# Shaping a minibinder around a phenylalanine on its target

A phenylalanine sat in the middle of the binding site, in a hydrophobic stretch of helix with charged and polar residues toward either end. The target was an HTH araC/xylS-type domain-containing protein from Paenibacillus sp. Leaf72, and the binder was a helical miniprotein of 93 residues.

Target sequence: MGKIFQLQTREEIIHWFESKLFGPIIKLLSDNSKIQYVKIADRLMNMIHEQYDQEITLELYSKILNYHPVYLSRIFKREIGISFSDYLTDYRMKIAKVMLETTI

Starting binder: ESEFMKRAEKGVGAVLKIGAKLVAPDSNVSIEVLEKYIKEVKELIKKIKKSIKDLKMGNSKEDKEEVKGLEKLLKKLEKMLKKLEKKLKKLKQ

Modelled complex:
């Protein structure tokens, strides 16, 4: 009886590899990527809100943030749900409507 | 060193240490267990490659340091994978 509990079955060994050895590393890698994506999306959002009235592009922000434009585009859409250009257009329209209503 | 890299190095180190025991000449590992281990190592390599690809799109000092660290771990895992596959081939002969 004691040796059986010390000698894991093939299924128990495999389960241990998955849950205790590999699972934590895979989760660590996924979590690290998510934290980075959220931080980048937040920075892009803040830059749009501060600079919407200027000539801005994802290429300009890619140079400022030191990331490839394709990477920023994918992250923004993944985290925000719509493209950078669509978001910028929507935000500009929203602000223009507010300004028009306030001046009248 | 980032906390992420410290934890990644520790985890991959454990994978390499166990892998070394599985390929040892005196190992009694079954074919089924070894096949599963190889599958898990391949999946880990795939995830690390994806993380490196994503980080290489950035140019920050932190991203570059993480890329270097992950590439080092990847190289060790790929070397271990070859040893595991060689052991499996021997067991199936």
């Amino acid at each position: 009886m004691g040796k059986i509990f010390q000698l894991q079955t093939r299924e128990e060994i495999i389960h241990w590899f998955e849950s205790k050895l590999f699972g934590p590393i895979i989760k660590l890698l996924s979590d690290n990527s998510k934290i980075q994506y959220v931080k980048i999306a937040d920075r892009l959002m803040n830059m749009i809100h501060e600079q919407y009235d200027q000539e801005i592009t994802l290429e300009l922000y890619s140079k400022i943030l030191n990331y490839h434009p394709v990477y920023l585009s994918r992250i923004f859409k993944r985290e925000i749900g719509i493209s950078f250009s669509d978001y910028l257009t929507d935000y500009r329209m929203k602000i223009a409507k507010v300004m028009l209503e306030t001046t009248i | 060193e980032s906390e992420f890299m410290k934890r990644a190095e520790k985890g991959v180190g454990a994978v390499l240490k166990i892998g070394a025991k599985l390929v040892a000449p005196d190992s009694n590992v079954s074919i089924e267990v070894l096949e599963k281990y190889i599958k898990e190592v391949k999946e880990l390599i795939k995830k690390i490659k994806k993380s490196i690809k994503d980080l290489k799109m950035g140019n920050s000092k932190e991203d570059k340091e993480e890329v270097k660290g992950l590439e080092k771990l990847l190289k060790k895992l790929e070397k271990m994978l070859k040893k595991l596959e060689k052991k499996l081939k021997k067991l199936k002969q």

Every structure and change in binding described here was predicted by computation, and none was measured.

At the start, binder Val15 on helix 1 and Tyr37, Glu40, Val41 and Leu44 on helix 2 surrounded that phenylalanine, target Phe22. All mutations were made in the binder, each time on the parent sequence, meaning the best design so far.

## 1. G58L, N59L and L70W

In the binder's loop, Gly58 grazed target Asn66 and Tyr67, and Asn59 shared a backbone hydrogen bond with target Asn66. On helix 3, Leu70 just reached target Leu29. Predicted binding moved neither up nor down, and the parent sequence stayed.

Both new leucines met target Tyr67, Leu58 also met target Tyr71, and the backbone bond survived. Trp70 rested on target Leu29 while binder Phe4 lost that contact, so gains and losses may have canceled.

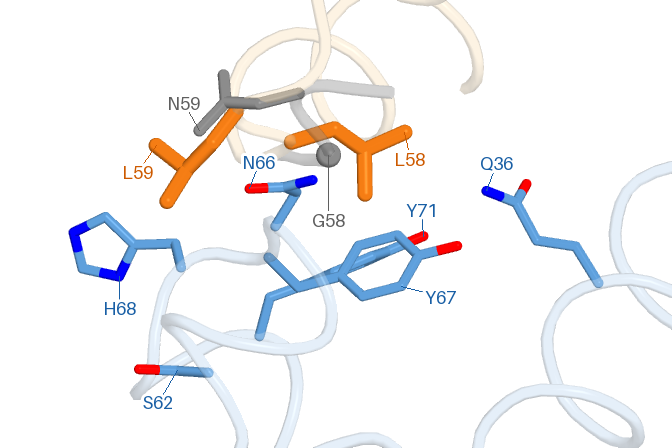
G58L and N59L near target Asn66, Tyr67, His68 and Tyr71, with old side chains gray, new ones orange and target residues blue. Only one of the repeated predictions is pictured each time, with dashes for its possible hydrogen bonds; the text goes by what most predictions agree on, which may be fewer bonds.

## 2. V41T

Binder Val41, on helix 2, lay against target Phe22. The predicted effect of V41T on binding was strongly favorable, and this variant became the parent sequence.

Thr41 only brushed Phe22, while binder Val33 gained a contact with target Ile13. Threonine is about the size of valine, with a hydroxyl replacing one methyl. The swap may have let the helix settle differently, but the contacts did not explain so large a gain.

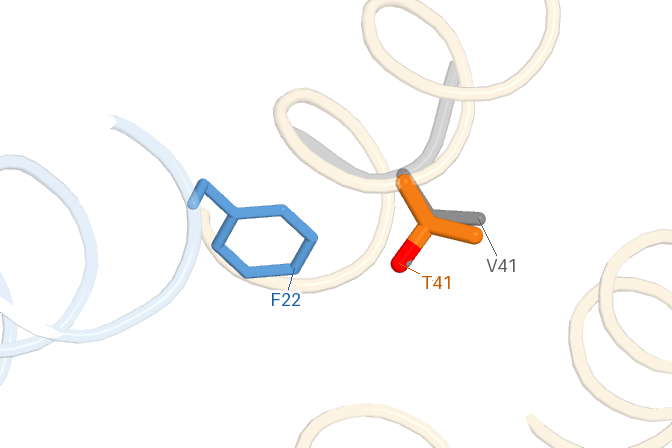
V41T beside target Phe22.

## 3. V33I

Binder Val33, early in helix 2, touched target Arg10, Ile13 and Phe17. Given V33I, the variant was expected to bind about as well as the parent sequence, which was retained. Isoleucine met the same residues, so its extra carbon apparently added nothing useful.

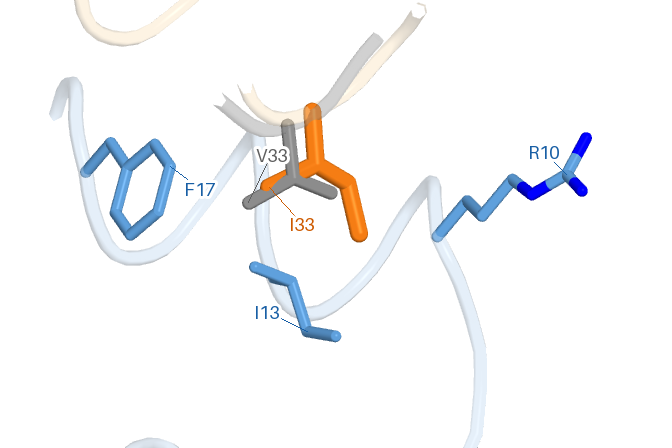
V33I among target Arg10, Ile13 and Phe17.

## 4. E43K

Binder Glu43, on helix 2, had no lasting contact with the target. Modelling E43K suggested essentially unchanged binding, and it was dropped. Lys43 skimmed target Ile26, which binder Leu44 now also touched. The position was probably too peripheral for a charge reversal to matter.

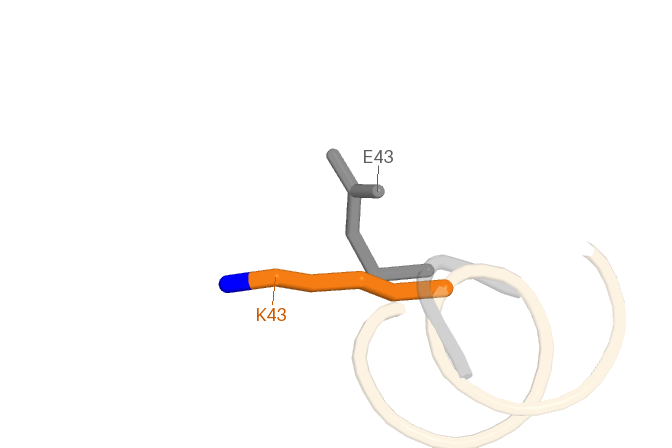
E43K, with no target residue near enough to draw.

## 5. A8M, E32Y and G58D

Binder Ala8, on helix 1, grazed target Leu28, and Gly58 grazed target Asn66 and Tyr67. On helix 2, Glu32 touched target Ile14 and formed a salt bridge with target Arg10. Predicted binding went down, and the parent sequence stayed.

Met8 spread over target Ile25, Leu28 and Leu29, and Asp58 hydrogen-bonded to target Gln36 and Tyr67. Tyr32 kept its neighbors but lost the salt bridge. That loss, or the cost of partly burying an aspartate, may have outweighed the new contacts.

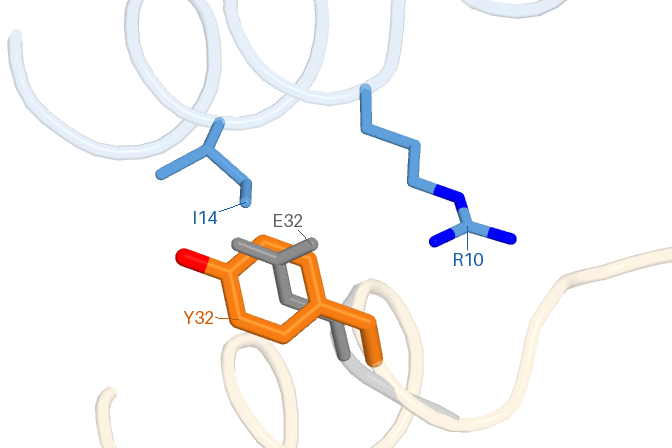
E32Y beside target Arg10 and Ile14.

## 6. A8V, G58S and L70F

All three binder residues made only glancing contacts: Ala8 with target Leu28, Gly58 with target Asn66 and Tyr67, and Leu70 with target Leu29. The computed effect on binding was favorable, and these mutations joined V41T in the parent sequence.

Val8 settled against target Leu28 and Leu29, Phe70 against Leu29, and Ser58 against Tyr67. Modest enlargements plausibly filled gaps, although no single mutation could be credited.

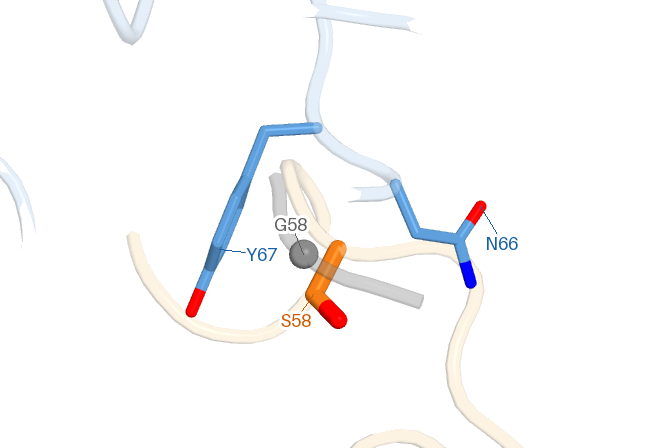
G58S beside target Asn66 and Tyr67.

## 7. K47Q, S58F and N59I

Binder Lys47, on helix 2, lay on target Ile26 and hydrogen-bonded to target Ser30. In the binder's loop, Ser58 touched target Tyr67, and Asn59 held its backbone bond to target Asn66. This variant was expected to fall short of the parent sequence in binding and was set aside.

Gln47 shifted to target Leu29, and neither Phe58 nor Ile59 kept a stable contact. Leucines had been tolerated at both loop positions, so the aromatic ring or isoleucine's branching near the backbone may have disturbed the loop. The lost lysine contacts could also have mattered.

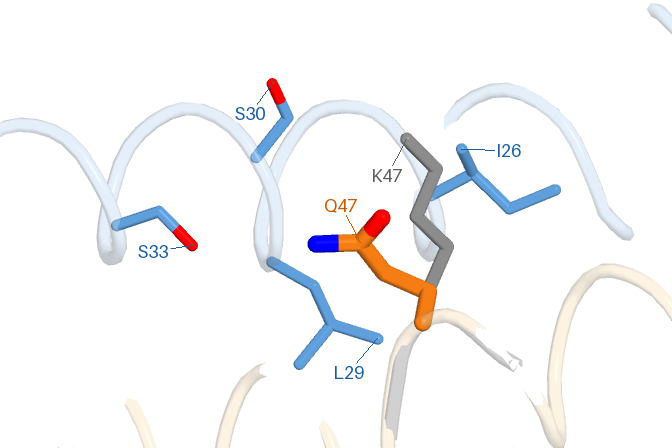
K47Q near target Ile26, Leu29, Ser30 and Ser33, with the old binder laid onto the new pose.

## 8. V12F, V15R and I18Y

Along binder helix 1, Val12 brushed target Ile25, Val15 sat on target Leu21 and Phe22, and Ile18 on target Trp16 and Leu21. Modelling suggested far poorer binding, and the parent sequence stayed.

The variant could not be placed reliably on the target, so its contacts were unknown. A charged arginine facing the hydrophobic center was a plausible cause, as was crowding by the new rings.

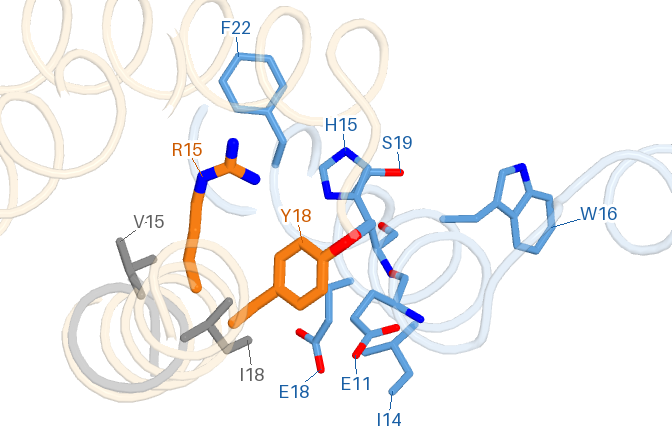
V15R and I18Y near target Trp16, Glu18, Ser19 and Phe22.

## 9. V8M, V15F and V33Y

Binder Val8 touched target Leu28 and Leu29, Val15 touched target Leu21 and Phe22, and Val33 touched target Arg10, Ile13 and Phe17. Predicted binding fell steeply, and the mutations were discarded.

No trustworthy arrangement of the complex emerged. All three replacements were larger and uncharged, which pointed to excess bulk at one or more positions.

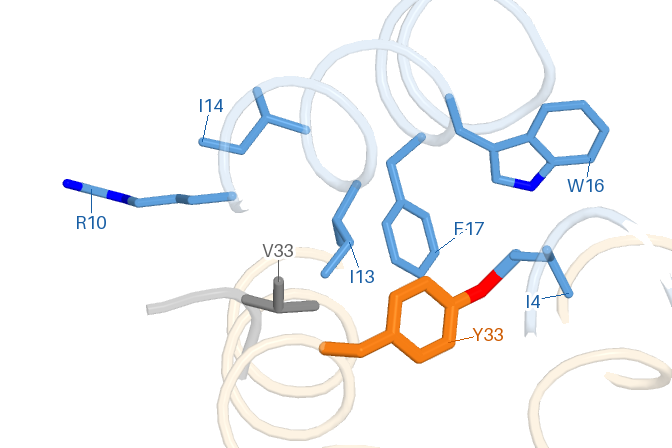
V33Y near target Arg10, Ile13, Ile14 and Phe17.

## 10. S30L, V33M and M57F

Binder Ser30, in a loop, leaned on target Arg10, while Val33 met target Arg10, Ile13 and Phe17. At the end of helix 2, Met57 lay against target His68 and Tyr71, with a backbone hydrogen bond to the histidine. The predicted effect on binding was strongly unfavorable, and the parent sequence stayed.

The binder's placement was too uncertain to read contacts from. Larger side chains at both ends of helix 2 may have kept it from seating.

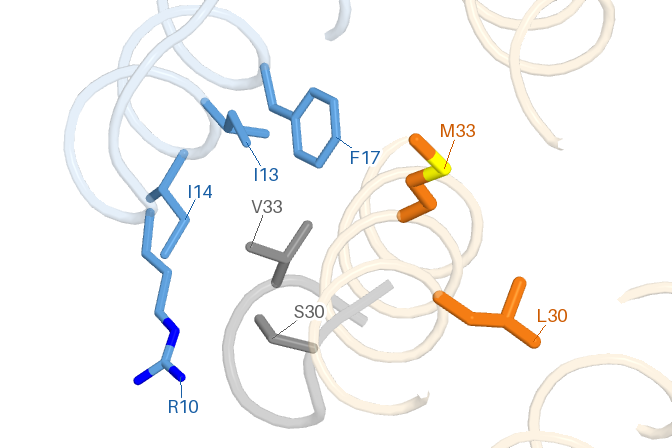
S30L and V33M near target Arg10, Ile13, Ile14 and Phe17, with the variant laid onto the earlier design's pose.

## 11. F4Q, T41M and D54M

Binder Phe4, on helix 1, touched target Leu28 and Asn32, and Thr41 brushed target Phe22. On helix 2, Asp54 lay against target Tyr37 and Tyr71, hydrogen-bonding to the former. The variant was expected to bind far less well than the parent sequence and was dropped.

Gln4 kept the same partners, and Met41 pressed on target Phe22. Met54 touched target Ser33, Gln36 and Tyr37 without the hydrogen bond. Losing that bond or crowding Phe22 might explain the decline.

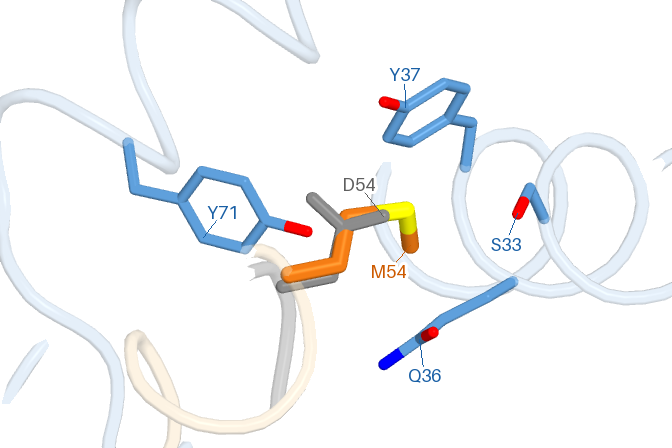
D54M among target Ser33, Gln36, Tyr37 and Tyr71.

## 12. S51T

Binder Ser51, on helix 2, lightly touched target Leu29 and Ser33. Modelling S51T suggested similar binding, so serine stayed. Thr51 still only grazed Leu29, while binder Lys47 traded its packing on target Ile26 for target Leu29 and Ser30, apparently an even exchange.

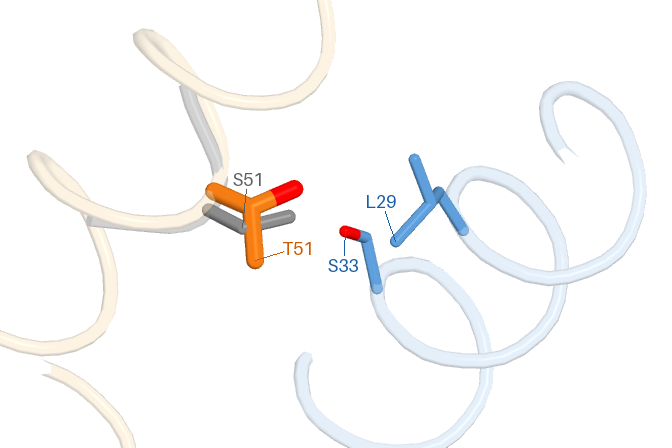
S51T beside target Leu29 and Ser33.

## 13. F4Y

Binder Phe4 rested on target Leu28 and Asn32. With F4Y, predicted binding held about level, and the parent sequence stayed. Tyrosine kept both contacts, suggesting that its hydroxyl added little. Elsewhere, binder Val8 and Lys47 gained packing, but Lys47 lost its hydrogen bond to target Ser30.

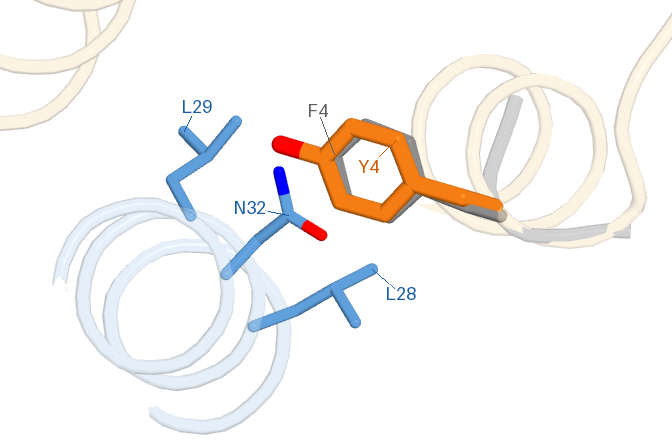
F4Y near target Leu28, Leu29 and Asn32.

## 14. I18E

Binder Ile18 lay against target Trp16 and Leu21. The computed effect of I18E on binding was negligible, and isoleucine stayed.

The glutamate touched the same pair, perhaps through its carbon stem, with the charge left in water. Binder Lys36 lost its salt bridge to target Glu18 but gained contact with target Phe17, one of several shifts that may have compensated.

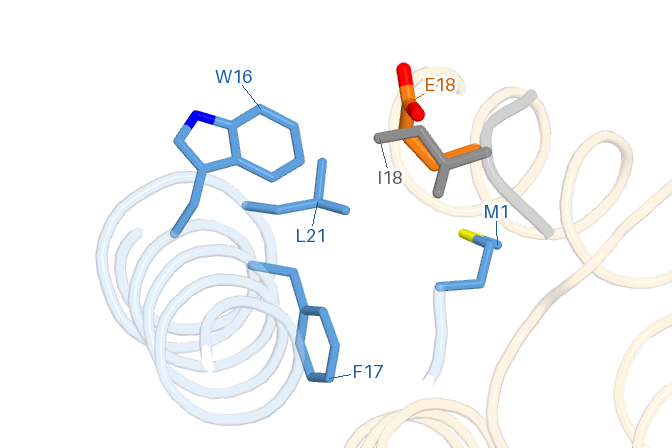
I18E near target Met1, Trp16, Phe17 and Leu21.

## 15. I18V, V33E and M57D

Binder Ile18 touched target Trp16 and Leu21, Val33 touched target Arg10, Ile13 and Phe17, and Met57 engaged target His68 and Tyr71. The variant was expected to fall far short of the parent sequence in binding and was discarded.

Val18 kept its partners, while Glu33 exchanged target Phe17 for Ile14. Asp57 still touched target His68 but lost the backbone bond and the Tyr71 contact. Carboxylates probably suited one or both of these sites poorly, even with target Arg10 nearby.

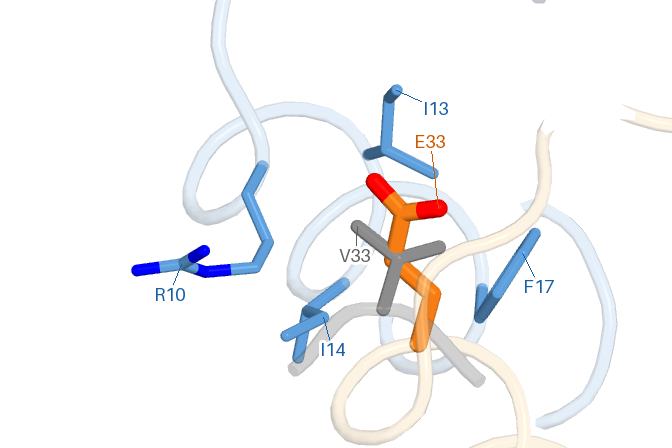
V33E among target Arg10, Ile13, Ile14 and Phe17.

## 16. V15E, V33A and N59D

Binder Val15 sat on target Leu21 and Phe22, Val33 met target Arg10, Ile13 and Phe17, and Asn59 bonded to the backbone of target Asn66. Modelling suggested much poorer binding, and the parent sequence stayed.

No dependable structure of the complex resulted. Burying a charge at binder position 15 and shrinking the side chain at 33 were plausible causes, but their effects could not be separated from that of N59D.

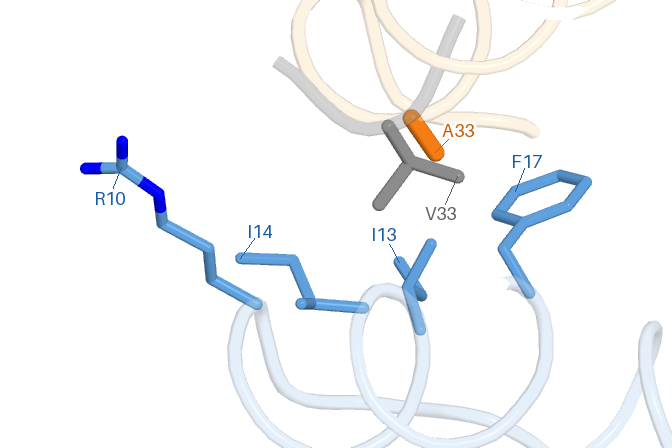
V33A near target Arg10, Ile13, Ile14 and Phe17.

## What this target wants from a binder

The best design was variant 6, carrying A8V, V41T, G58S and L70F. It was predicted to bind far better than the starting binder, with moderate confidence in the modelled interface.

Final binder: ESEFMKRVEKGVGAVLKIGAKLVAPDSNVSIEVLEKYIKETKELIKKIKKSIKDLKMSNSKEDKEEVKGFEKLLKKLEKMLKKLEKKLKKLKQ

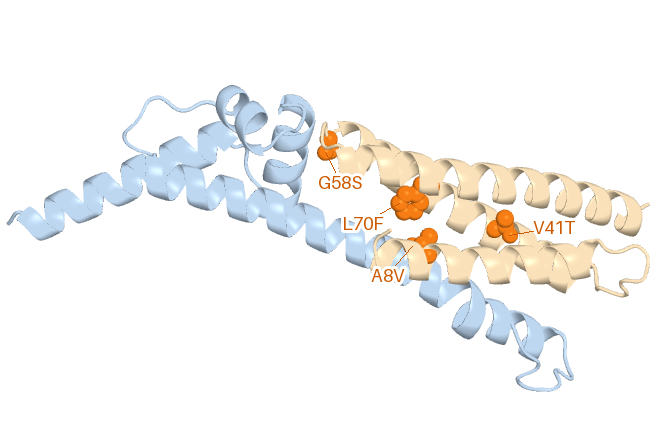
The final complex, with the target pale blue, the binder pale orange and the side chains changed from the start as orange spheres.

The predictions favored a hydrophobic center, with binder Val15, Val33, Tyr37 and Leu44 covering target Phe17, Leu21, Phe22 and Ile25. Binder position 33 accepted valine or isoleucine, and threonine at 41 gave the only gain traceable to a single mutation. Binder Val8, Ser58 and Phe70 were favored as a group.

Around that center, the favored design kept binder Glu32 beside target Arg10, Asp54 hydrogen-bonded to target Tyr37, and Met57 and Asn59 bonded to the target's loop backbone. Single mutations at binder positions 4, 18, 43 and 51 made little predicted difference.

The predictions disfavored variants with bulk or charge at binder position 15, anything tried other than valine or isoleucine at 33, or replacements of Asp54 or Met57, although each came alongside other mutations. Overall, they favored compact, well-fitting side chains over simply adding contacts.